# Mutating a minibinder against a Bacteroidota DUF493 domain-containing protein

Target sequence: MRATFGWPVLIFGLSQAQPSMTPQDDAKREQLRAQLNDTHTWPCVFKFKFIMPSKPENEATLRAIFGQQATFQIRDSKKGSYRAVTVDEKVEGPDDIFARYEAAATIPGILSL

Starting binder sequence: SNEEEFEELKKEFEERLKKKVAEMGMPDPKEIVKFVMEEVERDYEKNPNAEAQLKRYILILDL

Predicted complex (target, then binder):
Amino acid sequence: MRATFGWPVLIFGLSQAQPSMTPQDDAKREQLRAQLNDTHTWPCVFKFKFIMPSKPENEATLRAIFGQQATFQIRDSKKGSYRAVTVDEKVEGPDDIFARYEAAATIPGILSL
Amino acid sequence: SNEEEFEELKKEFEERLKKKVAEMGMPDPKEIVKFVMEEVERDYEKNPNAEAQLKRYILILDL
């Protein structure tokens, strides 16, 4: 099983999660960090919003990203094709927020706000 | 005025959202755009810092 489980990471390893890191991405990330620091006092409860296709596996993945103290509110689109998930979680600063966005980005079709 | 500036930000966000949704190839782009704008409107009504929040959404959307 493990021998067929795929790649033991000796070729790939723990490479960057995304090969799309560019200087422009760094600048946007730092602009967002500055805005977050200017508008919040840490730690605080931060309100994440995600809009994604209404698939049970997507919600399960999203819930696994956040800690047990996080609270979730869910609203479905009129046709039921999309789900808005509001997550309130205590964060220590922008790096916690970035980590949550990066983890959520693995969900196909997700919009993170 | 503040209302005018807010409406301009909202139009900018919606414009960027439409482009993002089109790039993602979402199966029902009109539905998701409408749905996101409804979520944004709900946030405006309850947030004393609505302008700052919307500016943040614009930054996040481009990431």

All structures and effects on binding described here came from computation, not from measurement.

## p.Arg56His/p.Leu59Val

This pair of helix 3 mutations scored below the starting design, which remained the baseline. Arg56 had lain against the target's Leu32, Leu36 and Phe46, whereas histidine met only Leu32 and Gln35. Val59 traded target Gln35 for Lys28, and binder Ala52 lost its backbone hydrogen bond to Gln35. The shorter side chains probably covered this surface less well.

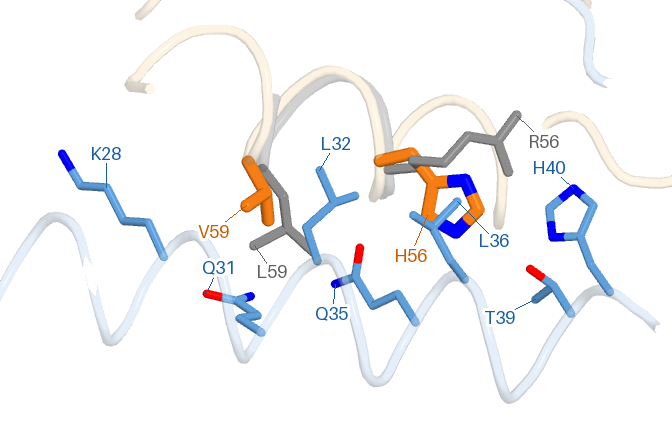
The p.Arg56His/p.Leu59Val site near target Leu32, Gln35 and Leu36, with old side chains gray, new ones orange and target residues blue. Dashes in these pictures mark polar contacts in a single prediction; the text follows the consensus of the predictions, so the two can differ.

## p.Ile32Val/p.Val36Trp

The modelled interaction got much weaker, and the variant was dropped. On helix 2, Val32 kept target Tyr82 but gave up Ile51 and Leu111. Trp36 extended beyond valine's partner, target Ile51, to Lys49, Leu111 and Leu113. Wider contact was no guarantee of fit, and the large ring may have crowded the interface.

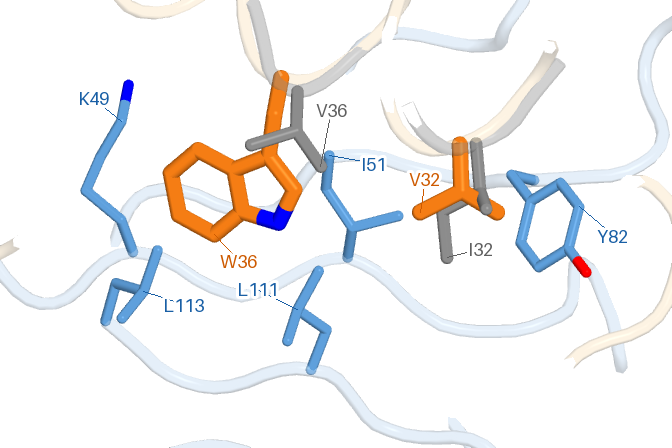
Mutations p.Ile32Val/p.Val36Trp with target Lys49, Ile51, Tyr82, Leu111 and Leu113.

## p.Phe13Tyr/p.Glu31Arg/p.Tyr57Glu/p.Asp62Glu

These mutations were predicted to weaken binding and were not kept. On helix 2, Glu31 had hydrogen-bonded to target Ser77, Ser81 and the Lys79 backbone. Arginine merely rested against Lys79, a like charge, and binder Asp28 lost its salt bridge to that lysine. Tyr13 on helix 1 drew away from target Leu113, while Glu57 stayed against it. A new salt bridge from Glu62 to target Lys28 apparently could not compensate.

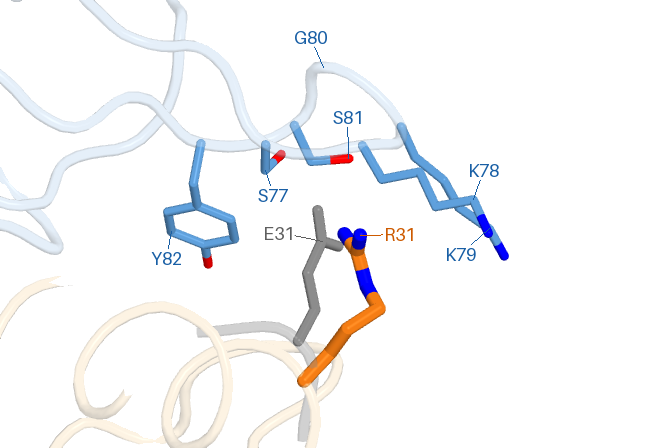
Mutation p.Glu31Arg beside target Ser77, Lys79, Ser81 and Tyr82.

## p.Glu38Pro/p.Glu39Asp/p.Arg56Met/p.Ile60Asp

The calculation strongly disfavored this variant, so the baseline stood. Ile60 on helix 3 had sat among target Leu32, Tyr101 and Leu113, a hydrophobic site ill suited to a charge. In a shifted pose, Asp60 paired with target Lys28 instead, and Met56 met Trp7. Asp39 kept the salt bridge to target Arg75 but not to Lys49. Pro38 lost its own bridge to Arg75 and may also have distorted helix 2.

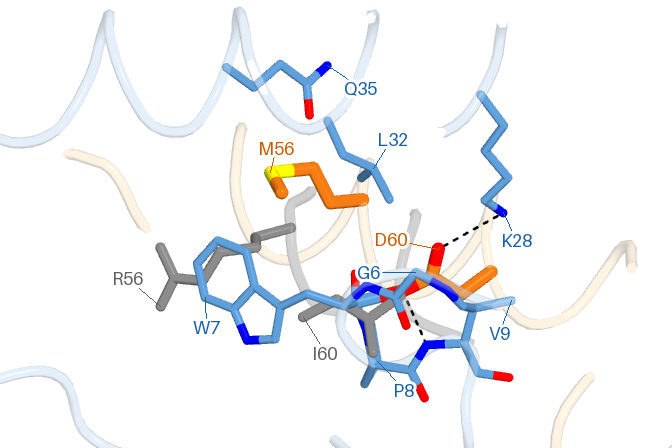
Mutations p.Arg56Met/p.Ile60Asp with target Trp7, Lys28, Leu32 and Gln35.

## p.Ile60Val/p.Leu63Gln

This variant was predicted to strengthen binding and became the baseline. Val60 retained isoleucine's packing with target Leu32, Tyr101 and Leu113. At the binder's C-terminus, leucine had simply leaned on target Lys28, whereas glutamine hydrogen-bonded to that residue's backbone and to Arg29, and also touched Leu32. Binder Leu61 gained contact with target Leu113. The polar anchoring plausibly helped, although neither mutation was tested alone.

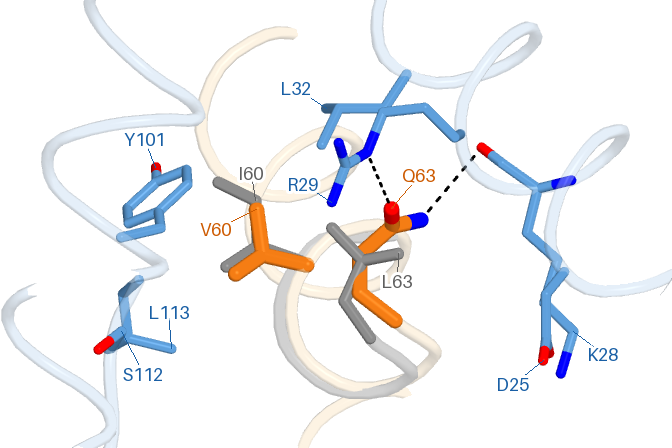
Mutations p.Ile60Val/p.Leu63Gln among target Lys28, Arg29, Leu32, Tyr101 and Leu113.

## p.Glu4Lys/p.Met26Leu

Predicted binding was essentially unchanged, and the baseline was retained. Position 4 on helix 1 had no lasting target contact with either charge. In the following loop, Leu26 kept methionine's contact with target Gly109 but lost Tyr82. Binder Glu31 regained a hydrogen bond to target Ser81, perhaps offsetting the loss of Asp28's salt bridge to target Lys79.

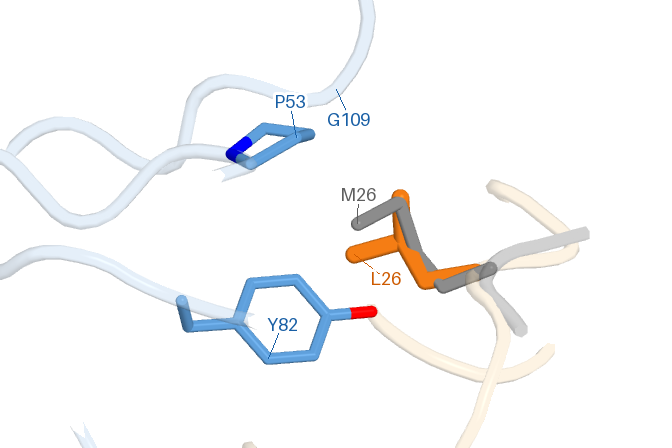
Mutation p.Met26Leu near target Pro53, Tyr82 and Gly109.

## p.Glu39Trp/p.Val60Leu

The variant scored below the baseline and was set aside. Trp39 spread across target Lys49, Ile51 and the strand from Ala84 to Thr86, but sacrificed glutamate's salt bridges to Lys49 and Arg75. Leu60 had the same partners as valine. Charge pairing at position 39 seemed more valuable than extra packing, though a poorer fit at 60 could have contributed.

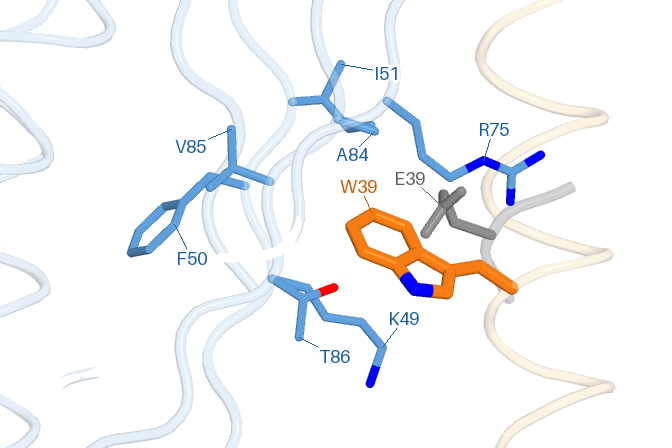
Mutation p.Glu39Trp with target Lys49, Ile51, Arg75, Ala84 and Thr86.

## p.Asp28Lys/p.Val36Thr

The pair scored far below the baseline and was discarded. No reliable binding pose emerged, so new contacts could not be assigned. Loop residue Asp28 had paired with target Lys79, which a lysine could repel. Threonine resembles valine in shape but would bring a hydroxyl toward the target's hydrophobic Ile51. Either change might have been responsible.

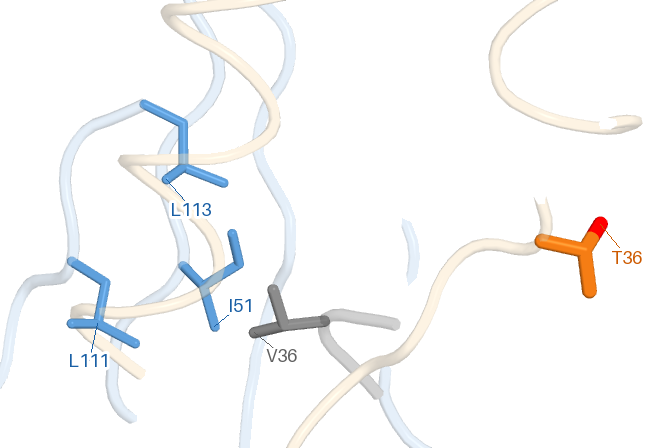
Mutation p.Val36Thr near target Ile51, Leu111 and Leu113, with the variant laid onto the baseline's pose.

## p.Arg56Glu/p.Tyr57Phe

Binding was predicted to weaken sharply, and neither mutation was kept. Arg56 had stretched along target Gln35, Leu36 and Phe46. In a displaced pose, the shorter, acidic glutamate only grazed target Pro8 and Gln35. Phe57 still met target Leu113 and added Pro8, but binder Ala52 and Leu59 lost contacts with the target helix. Arginine may have helped seat helix 3.

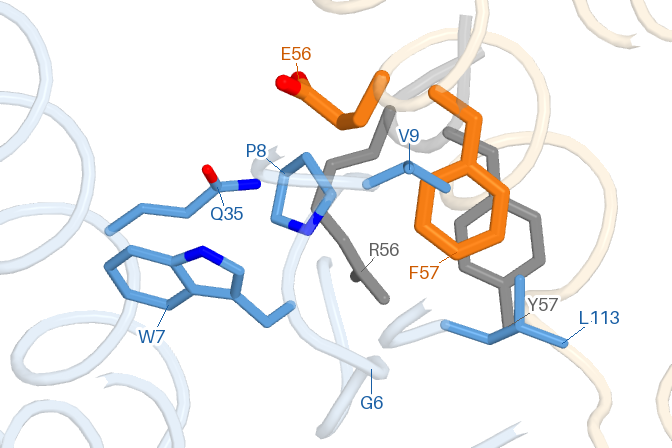
Mutations p.Arg56Glu/p.Tyr57Phe near target Pro8, Gln35 and Leu113, with the old binder laid onto the new pose.

## p.Leu17Ile/p.Pro27Met/p.Val36Pro/p.Tyr57Leu

The modelled interaction became far weaker, leaving the baseline in place. The mutated residues' contacts did little to explain this: Ile17 packed more firmly on target Leu111, while Met27, Pro36 and Leu57 kept target Tyr82, Ile51 and Leu113, respectively. Proline lacks the backbone NH that a helix needs, so Pro36 may have strained helix 2, where Glu31 and Ile32 both lost packing.

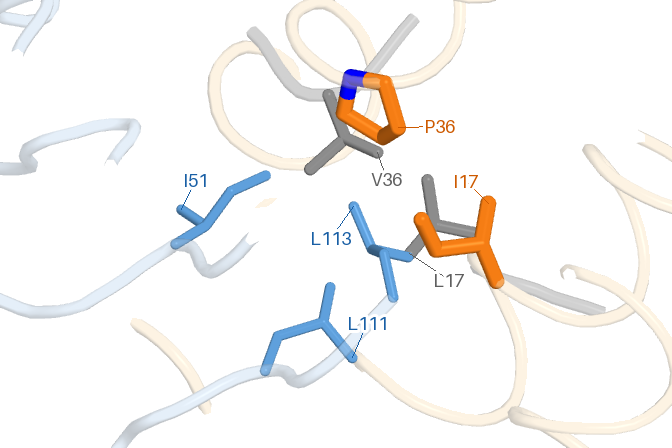
Mutations p.Leu17Ile/p.Val36Pro with target Ile51, Leu111 and Leu113.

## p.Lys20Arg/p.Met24Lys/p.Ile32Thr/p.Val36His

This combination was heavily disfavored by the calculation and was dropped. On helix 1, Arg20 moved closer to target Leu111, and Lys24 exchanged target Gly109 for packing and a hydrogen bond at Ile110. Thr32 lost target Leu111, His36 added Leu113, and the binder's loop let go of target Tyr82. Placing polar groups against a largely hydrophobic surface was a likely cost.

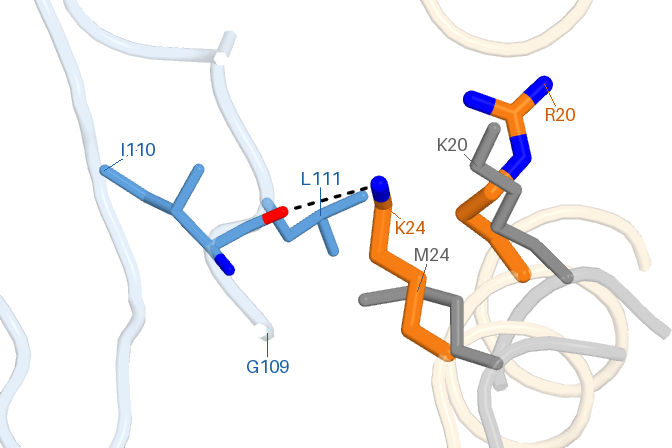
Mutations p.Lys20Arg/p.Met24Lys beside target Gly109, Ile110 and Leu111.

## p.Met26Leu/p.Ile32Val/p.Leu59Lys/p.Asp62Asn

The variant scored about level with the baseline and did not replace it. Leu26 again touched only target Gly109, and Val32 only Tyr82. Lys59 preserved packing on target Leu32 and Gln35 but lost Gln31, while Asn62 gained a backbone hydrogen bond to target Lys28. That Val32 was tolerated here pointed to Trp36 as the likelier problem in their earlier pairing.

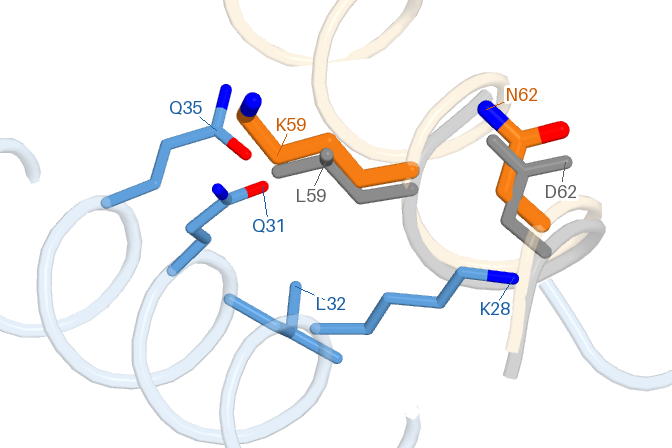
Mutations p.Leu59Lys/p.Asp62Asn along target Lys28, Gln31, Leu32 and Gln35.

## p.Met26Arg/p.Val36Tyr/p.Arg56Trp/p.Tyr57Thr

These substitutions were predicted to weaken binding greatly and were abandoned. The binder found no dependable pose, leaving the cause uncertain. Arg26 brought a charge where methionine had met target Tyr82 and Gly109, and Thr57 removed a ring that had touched target Leu113. Bulky rings at 36 and 56 may have fitted poorly against target Ile51 and Phe46.

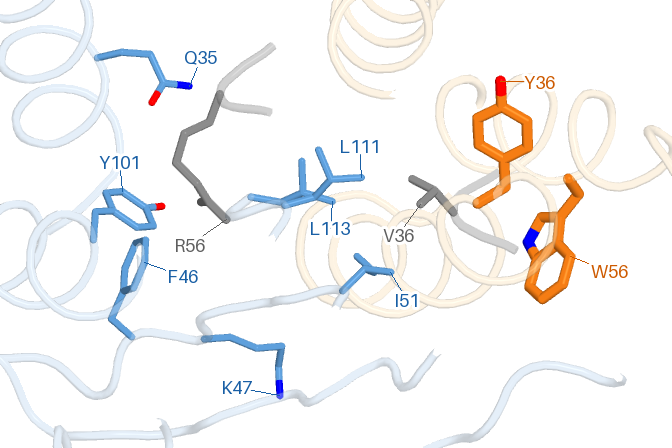
Mutations p.Val36Tyr/p.Arg56Trp near target Gln35, Phe46, Ile51 and Leu111, with the variant laid onto the baseline's pose.

## p.Met26Leu/p.Pro27Gly/p.Ile32Val/p.Glu38Ser

The modelled interaction got stronger, and this variant became the baseline. Leu26 now held both target Tyr82 and Gly109, and Gly27 preserved the backbone hydrogen bond to Tyr82. Val32 touched only Tyr82, position 38 still had no stable partner, and binder Val60 gained target Ser112. These contacts did not clearly explain the gain. Glycine's flexibility may have let the loop settle, but no variant isolated it.

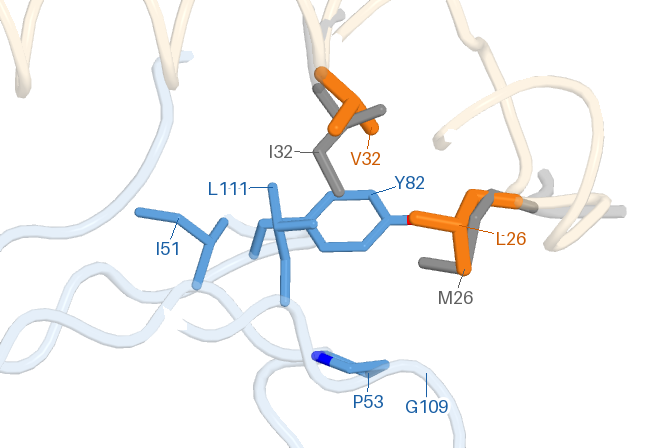
Mutations p.Met26Leu/p.Ile32Val with target Ile51, Tyr82, Gly109 and Leu111.

## p.Leu17Ile/p.Val32Ile/p.Arg42Lys/p.Val60Gly

This set scored well below the new baseline and was not adopted. Lacking a side chain, Gly60 lost valine's packing with target Leu32, Tyr101, Ser112 and Leu113, and may have loosened helix 3. The other changes looked milder: Ile17 lost a faint contact with target Leu111, Ile32 stayed on Tyr82, and Lys42 remained near the like-charged Arg75 without packing against it.

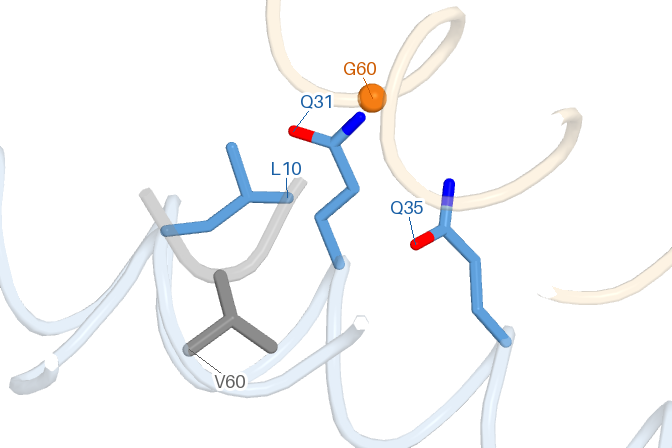
Mutation p.Val60Gly near target Leu10, Gln31 and Gln35, with the old binder laid onto the new pose.

## p.Glu31Asp/p.Glu39Tyr

The calculation disfavored this pair, and the baseline held. Asp31, probably too short, lost glutamate's hydrogen bond to target Ser77 and its contact with Lys79. Tyr39 formed hydrogen bonds with target Val85 and Thr86 but, like tryptophan before it, forfeited the salt bridges to Lys49 and Arg75. Binder Leu26 and Gly27 also released target Tyr82.

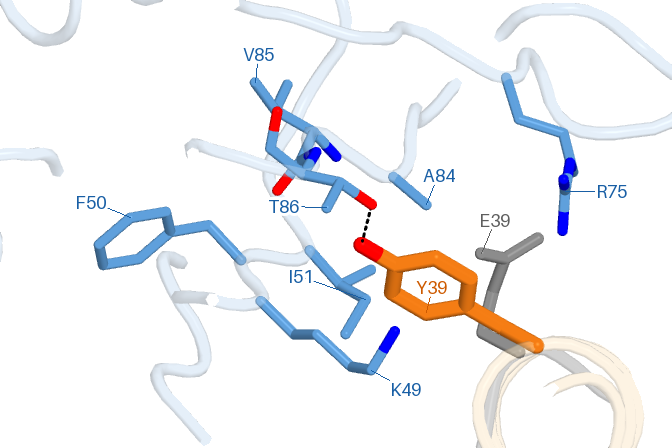
Mutation p.Glu39Tyr with target Lys49, Arg75, Val85 and Thr86.

## p.Ala52Val/p.Lys55Glu/p.Leu61Lys/p.Gln63Arg

Predicted binding fell steeply, and the variant was dropped. The binder adopted a different pose, with Val52 and Glu55 leaving target Gln35 for the region around Trp7, Ile11 and Phe12. Lys61 lost leucine's hydrophobic packing on target Leu111 and Leu113. Arg63 lost glutamine's hydrogen bonds to target Lys28 and Arg29, whose positive charges may have repelled it.

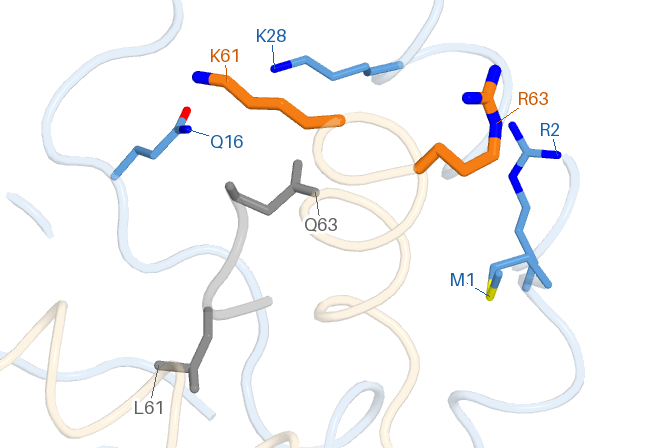
Mutations p.Leu61Lys/p.Gln63Arg with target Met1, Arg2, Gln16 and Lys28, with the old binder laid onto the new pose.

## What this target wants from a binder

The best design carried p.Met26Leu/p.Pro27Gly/p.Ile32Val/p.Glu38Ser/p.Ile60Val/p.Leu63Gln and scored above the start, with a confidently predicted interface.

Final binder sequence: SNEEEFEELKKEFEERLKKKVAEMGLGDPKEVVKFVMSEVERDYEKNPNAEAQLKRYILVLDQ

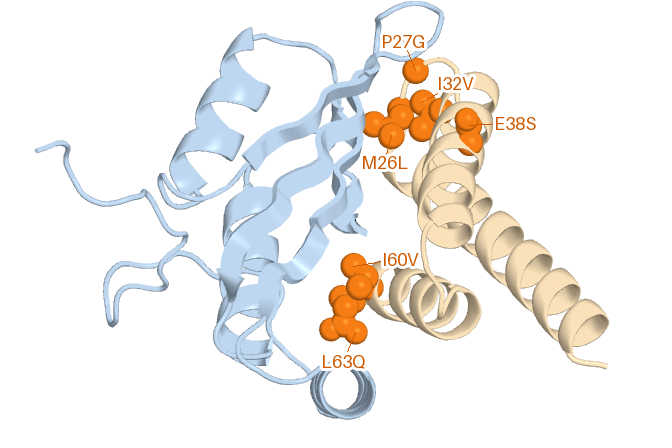
The final complex, with the target pale blue, the binder pale orange and side chains that differ from the start as orange spheres.

Because mutations always came in groups, preferences at single positions remain inferences. The predictions favor a hydrophobic center built from modest aliphatic side chains: binder Val36 against target Ile51 and Leu111, Val60 among Leu32, Tyr101 and Leu113, Leu61 against Leu111 and Leu113, and Leu26 and Val32 against Tyr82. Binder Phe35 packed broadly on the target's strands but was never varied.

Around that center, they favor complementary polar groups: binder Asp28 for target Lys79, Glu31 for Ser77, Glu39 between Lys49 and Arg75, and Gln63 beside Lys28 and Arg29. A long Arg56 lying along target Leu36 and Phe46 is also preferred.

The predictions argue against bulk, polarity or proline at binder position 36, charge or glycine at 60, aromatic rings at 39, and positive charges facing the target's basic residues at 28, 31 and 63.